Scientist: The target is a bacterial thymidylate kinase.

Target sequence: MREPAPPCPRGHGTYVKSRSGRLLAFEGLDGCGKTTQVERLAARLSAAGHDVLATREPTDGEWGRRIRARTLEGERAEPAEELRWFLEDRREHVAREIAPALEAGRVVLTDRYTLSTVAYQGARGIDWRTLLAEAEAEFPVPDLVVLLELEPATGMQRVRARGGPREAFEDRENLERVAEIFRAIAADYVARIPGSGSTDAVEVAIAACVDQRLGLPGFP

Starting minibinder sequence: SLEERVKRLLREQGFDPDDPRIELTIYLVPLNGKEYIVVKIRNKETGETQYVVFDEDGEPVSISEPR

The two are predicted to dock like this:
């Protein structure tokens, strides 16, 4: 007989992780392979018999659509306003998808999550240590963050090869600050994996990491 | 032994597998009909980790620099 589901998270309290559900976040610069690796891990976990929810931030919800519309136009809001948009998107994401899936015992894989805000909004001058503390207080803490490390210049090249805007040159200094913040985060749930290897090499490294950290049956 | 093989491969890549500050964990991970050797290198004092991947023949296919 399964244990009862954990209590629902409170709005201003620390989240209690579900013992049956698992939350994995993929983080890193654009061009580091997060989307591909989320898809590959989801397929591998599903083949092993796990109930997987693959999702992403910004979401396709109201706030996520606003964020993506502004990104495509090349316009940046003031740092505090931008932060609020990402936080609202995440509140919606957690309430509608993540928390219910964790309560249901699912393995949730998210392409970007709290550390994206810490690094990207931190790079704009907001105190990233405060952002991290607030994120851990408000939102479910991941069981594992897979941080795919990639040099900013390499990430910019991969994005440009896909048709990224010329603004990528003008953003290098910002991306270096983002990468510095990712490197500075000392949370024990973060696993750092090189994003520069072949897709297969990165996949097998991630599979090993997930097995070590989570011990899921029939996996890797 | 697999452990001895992995230690030799690591030395060839500039790692010191006998460093008492590190912990090695070795995984054999199947993908597309091949078996990869994945080595997690953890610094016991800092908690920092690196992953090094070799193919079935022991050739490096994803390398972190030694730290």

Colleague: Every structure and every effect on binding here is computed rather than measured.

Scientist: The first candidate is L31Y, on the binder's first strand. Which way does affinity shift?

Colleague: Sharply downward, by prediction. L31 lies against the target's D200, E203 and V204, but with tyrosine the binder cannot be placed reliably. The larger ring may fit poorly there. The starting design remains the current lead.

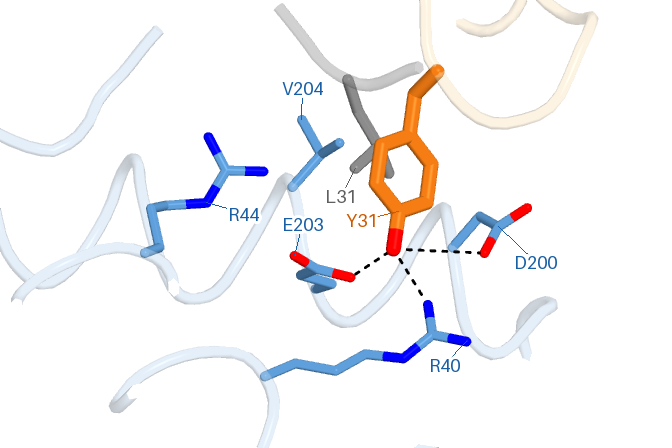
L31Y near target R40, R44, D200, E203 and V204, with the old side chain gray, the new one orange and target residues blue. In every panel, a dashed line is a polar contact in that particular model; only those that persist from model to model count as bonds in the text.

Scientist: How does P30D+N32H+Y51N+V61A alter recognition of the target?

Colleague: Predicted recognition is far worse, with no dependable binding geometry. In the current lead, Y51 on the third strand covers target I193 and C209, and loop residue V61 meets target A201. Shrinking both may cost hydrophobic contact, though the edits at P30 and N32, near target R44 and D200, could also contribute.

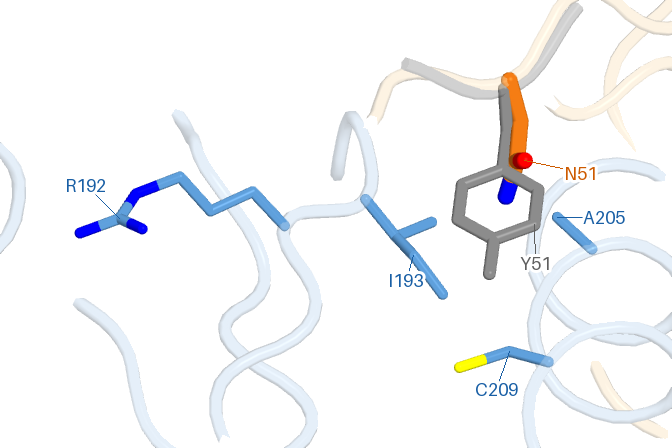
Y51N laid onto the earlier pose, with target R192, I193, A205 and C209.

Scientist: Is binding diminished with P30R alone?

Colleague: No, it is expected to be about the same, so the current lead stays. Proline and arginine at this first-strand position both hydrogen-bond to target R44 through their backbone, which may be why the side chain matters little.

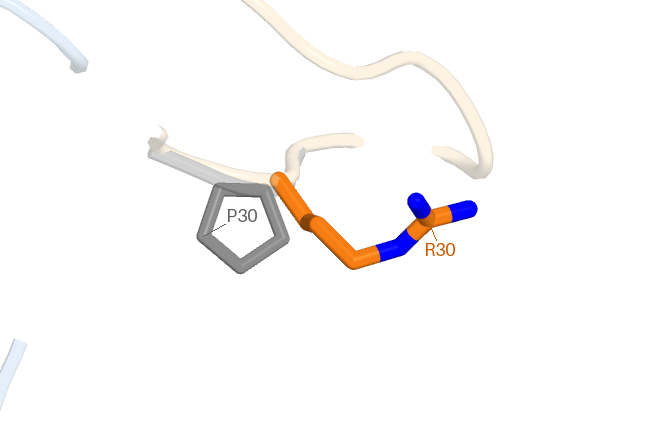
P30R, with no target residue close enough to be drawn.

Scientist: Does L31K make the association less stable?

Colleague: No, modelled stability is about the same. Lysine forms salt bridges with target D200 and E203, but loses leucine's contact with V204 and approaches the target's positively charged R40. These effects plausibly cancel, and L31 stays.

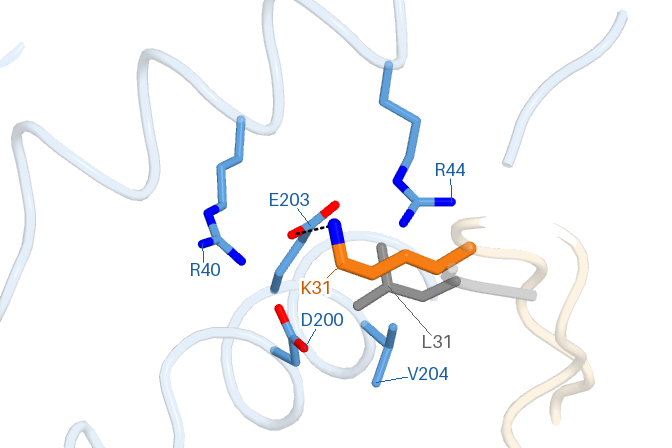
L31K with target R40, R44, D200, E203 and V204.

Scientist: In which direction does V38F+Y51F move affinity?

Colleague: Predicted affinity drops, and the binder's placement becomes uncertain. V38, on the second strand, nestles against target V204, A205 and A208, where phenylalanine may be too bulky. Y51F also removes a hydroxyl, so neither edit can be blamed alone.

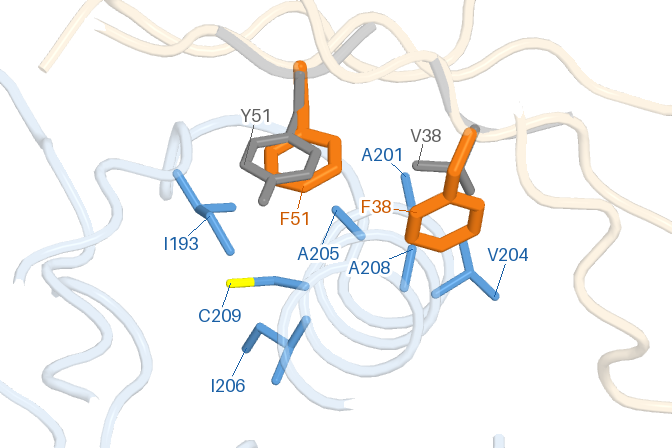
V38F+Y51F laid onto the earlier pose, with target residues including I193, V204, A205, A208 and C209.

Scientist: What does V29M, on the first strand, do to recognition?

Colleague: Recognition is predicted to improve, making this the current lead. Valine reaches only target V204, while methionine extends to A207 and P220 as well. Its long, flexible side chain probably covers this nonpolar patch better. Elsewhere, binder N32 gains a hydrogen bond to target D200, and binder P30 loses its bond to target R44.

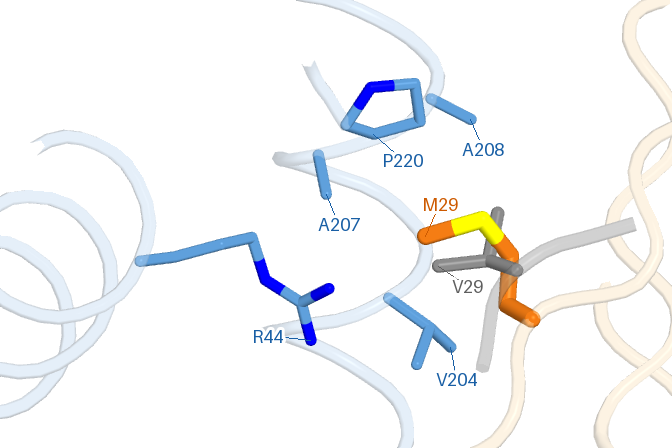
V29M with target R44, V204, A207, A208 and P220.

Scientist: Is binding diminished in the M29I+L31Y+Y51W+I63L candidate?

Colleague: Yes, computed binding is weaker. I29 trades target A207 for A208. Y31 adds hydrogen bonds to target R40 and D200, and W51 bonds to the backbone of target R192, while loop position 63 still only grazes target P194. Binder N32 loses its bond to D200. New hydrogen bonds evidently do not guarantee a gain, and no single culprit is isolated.

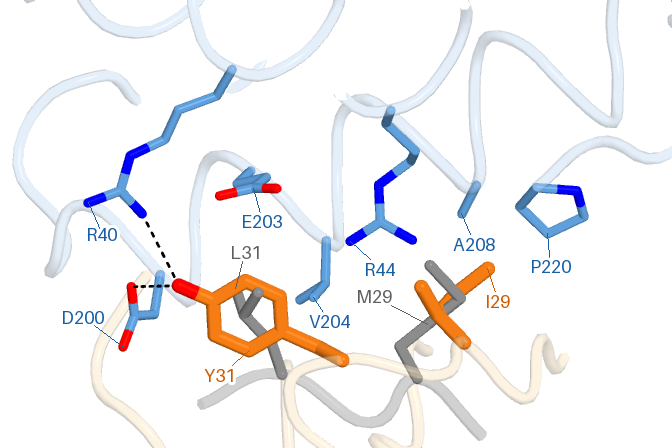
M29I+L31Y with target R40, R44, D200, E203, V204, A208 and P220.

Scientist: Does L31V+Y51W destabilise the association?

Colleague: No, it is predicted to become far more stable, and both edits enter the current lead. Where Y51 met target I193 and C209, W51 lies along A205, A208, C209 and Q212, hydrogen-bonding to Q212. V31 keeps target D200 and E203 but loses V204. The broad indole ring may suit this helical surface, although the whole binder shifts and both edits could contribute.

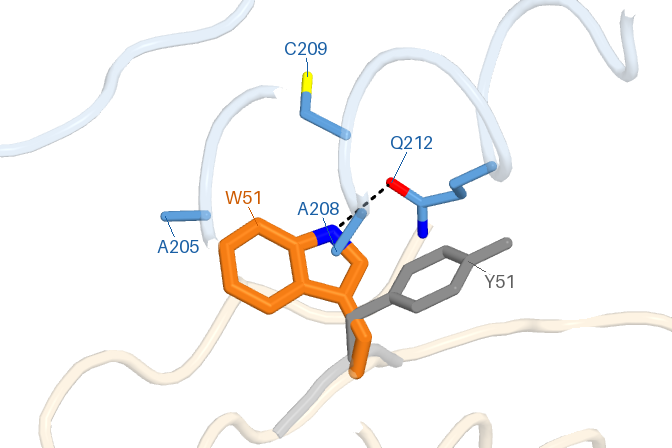
Y51W with target A205, A208, C209 and Q212, the old binder laid onto the new pose.

Scientist: Where does Y27W+M29F+N32Q+R67E take affinity?

Colleague: Far downward, in the prediction. First-strand position 27 moves from target P220 to A208, D211 and Q212, and F29 exchanges target R44 for A208. In the loops, Q32 loses the hydrogen bond to target D200, while E67 ends a like-charge approach to target R213. Binder K40 also loses its salt bridge to target D211. The lost polar contacts may outweigh what the rings add.

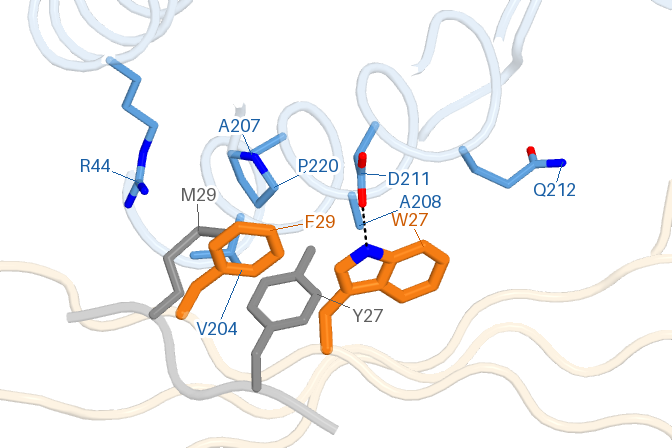
Y27W+M29F with target R44, V204, A207, A208, D211, Q212 and P220.

Scientist: How does recognition respond to Y27R+V31L+T49V+I63P?

Colleague: It improves in the model, and this becomes the current lead. R27 replaces tyrosine's contact with target P220 by a salt bridge to D211. The restored L31 regains target V204, and P63 settles against target P194 and S196, where isoleucine had no steady contact. V49, on the third strand, gives up hydrogen bonding to target Q212. Charge pairing and added nonpolar contact may together outweigh that loss.

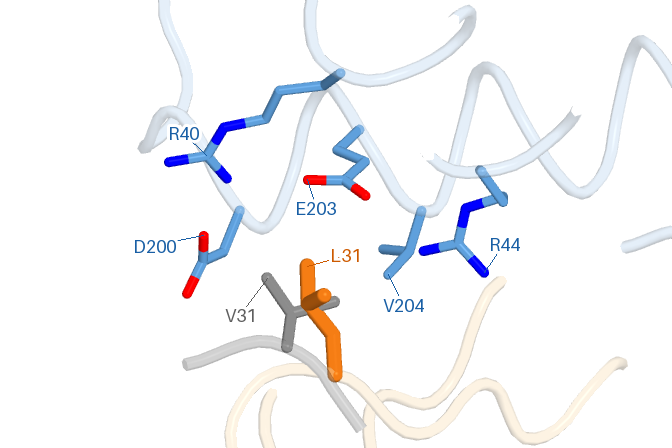
V31L with target R40, R44, D200, E203 and V204.

Scientist: Does W51Y diminish binding?

Colleague: Yes, binding is expected to weaken. Tryptophan contacts target A208 and C209, whereas tyrosine contacts I193 and C209. This single edit isolates a preference for tryptophan, probably because its larger ring covers the helix around A208. W51 stays.

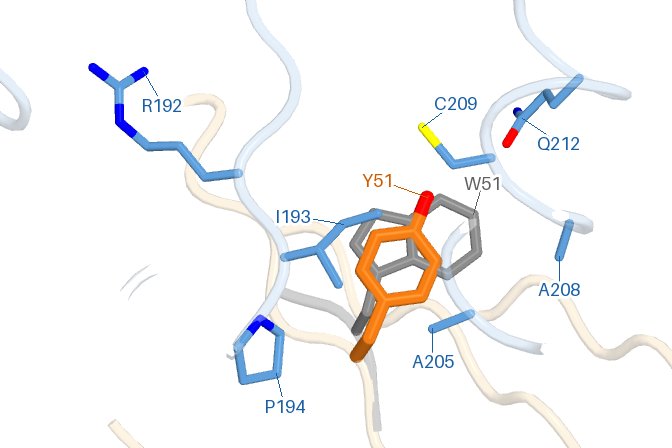
W51Y with target residues including I193, A205, A208, C209 and Q212.

Scientist: Is the association less stable with F15I+M29V+V49T+S62A?

Colleague: Yes, it is predicted to be far less stable. V29 keeps target V204 and picks up A208, but loses A207 and P220. Loop position 15 stays off the interface, while T49 and loop residue A62 only brush the target. Losing methionine's reach is a plausible cause, consistent with V29M earlier, but the other edits may add to it.

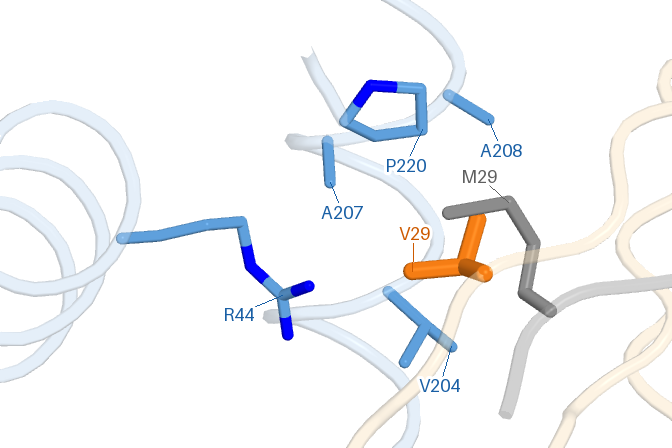
M29V with target R44, V204, A207, A208 and P220.

Scientist: Which way does Y36M+V61I shift affinity?

Colleague: Computed affinity falls steeply. Y36, on the second strand, rests against target D200 and V204, and methionine keeps only V204. V61 touches target A201 and forms a backbone-to-backbone hydrogen bond with target S198, whereas isoleucine merely skims both. A slightly larger side chain may displace this loop, though its effect cannot be separated from that of Y36M.

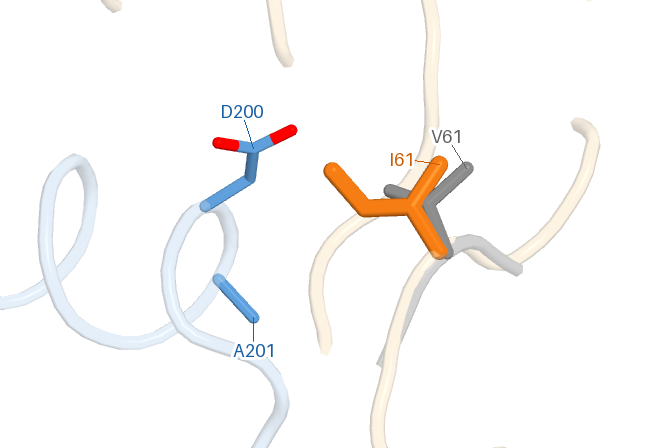
V61I with target D200 and A201, the old binder laid onto the new pose.

Scientist: How does M29I+V61S change recognition?

Colleague: Predicted recognition worsens. I29 keeps methionine's partners and adds target A208, so its own contacts don't explain the decline. S61 loses the backbone bond to target S198 and most of the contact with A201. Since both isoleucine and serine lose that bond, valine's fit may help position the backbone.

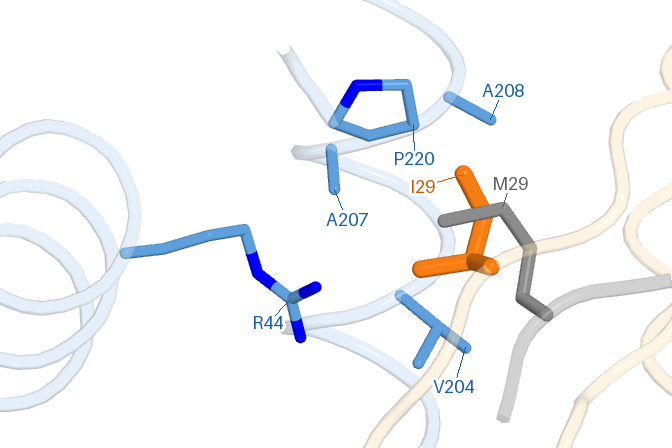
M29I with target R44, V204, A207, A208 and P220.

Scientist: Is binding diminished with M29L+L31T?

Colleague: Yes, modelled binding is diminished, and the current lead stays. L29 retains target V204, A207 and P220 and adds A208. T31 retains target D200, E203 and V204 and adds a hydrogen bond to E203. The contacts alone don't account for this result.

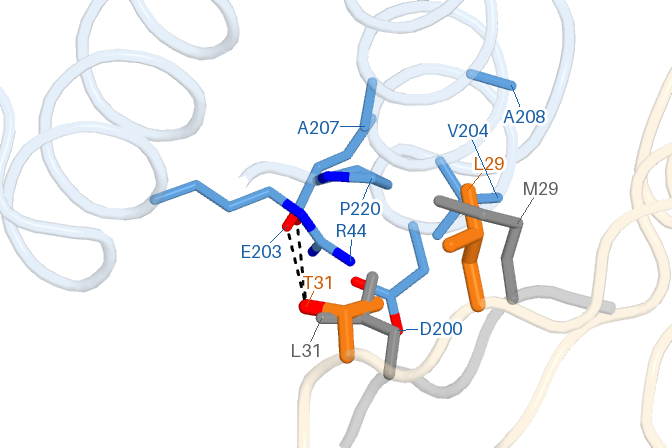
M29L+L31T with target R44, D200, E203, V204, A207, A208 and P220.

Scientist: Which design is best overall?

Colleague: The current lead, carrying Y27R+V29M+T49V+Y51W+I63P. It is predicted to bind far better than the start, with a confidently modelled interface.

Final sequence: SLEERVKRLLREQGFDPDDPRIELTIRLMPLNGKEYIVVKIRNKETGEVQWVVFDEDGEPVSPSEPR

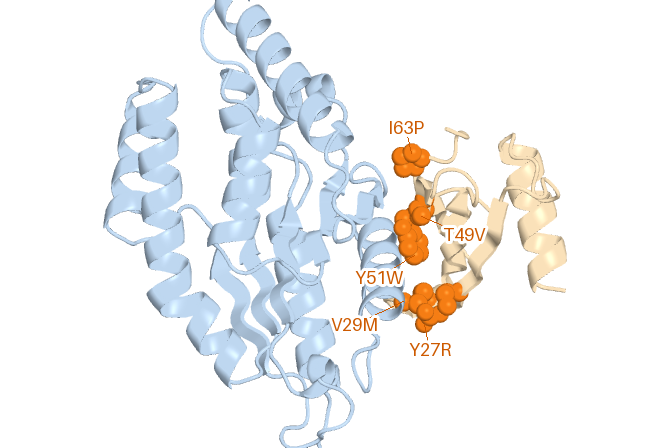
The whole final complex, with the target pale blue, the binder pale orange and side chains that differ from the start as orange spheres.

Scientist: What does this target want from a binder?

Colleague: The predictions favor strands that lay nonpolar side chains along the target helix from A201 to C209. The clearest preferences, each supported by a single edit, are flexible methionine at binder position 29, reaching target V204, A207 and P220, and broad tryptophan at 51, covering target A208 and C209. Binder L31, Y36, V38 and V53 complete that surface. Position 31 also tolerates lysine in the starting design, as 30 does arginine.

Around the rim, the favored design pairs binder R27 with target D211 and binder R67 with target E149. Binder N32 and K40 hydrogen-bond to target D200 and Q212, respectively, while binder V61 and P63 hold the target loop from P194 to S198. These features are less certain individually, because none is isolated by a single edit.

The predictions argue against tyrosine at 31 or in place of W51. With the caution due to combined edits, they also disfavor replacing M29 with branched or aromatic residues, enlarging V38, and changing Y36 or V61. Side-chain fit appears to matter more here than simply adding hydrogen bonds.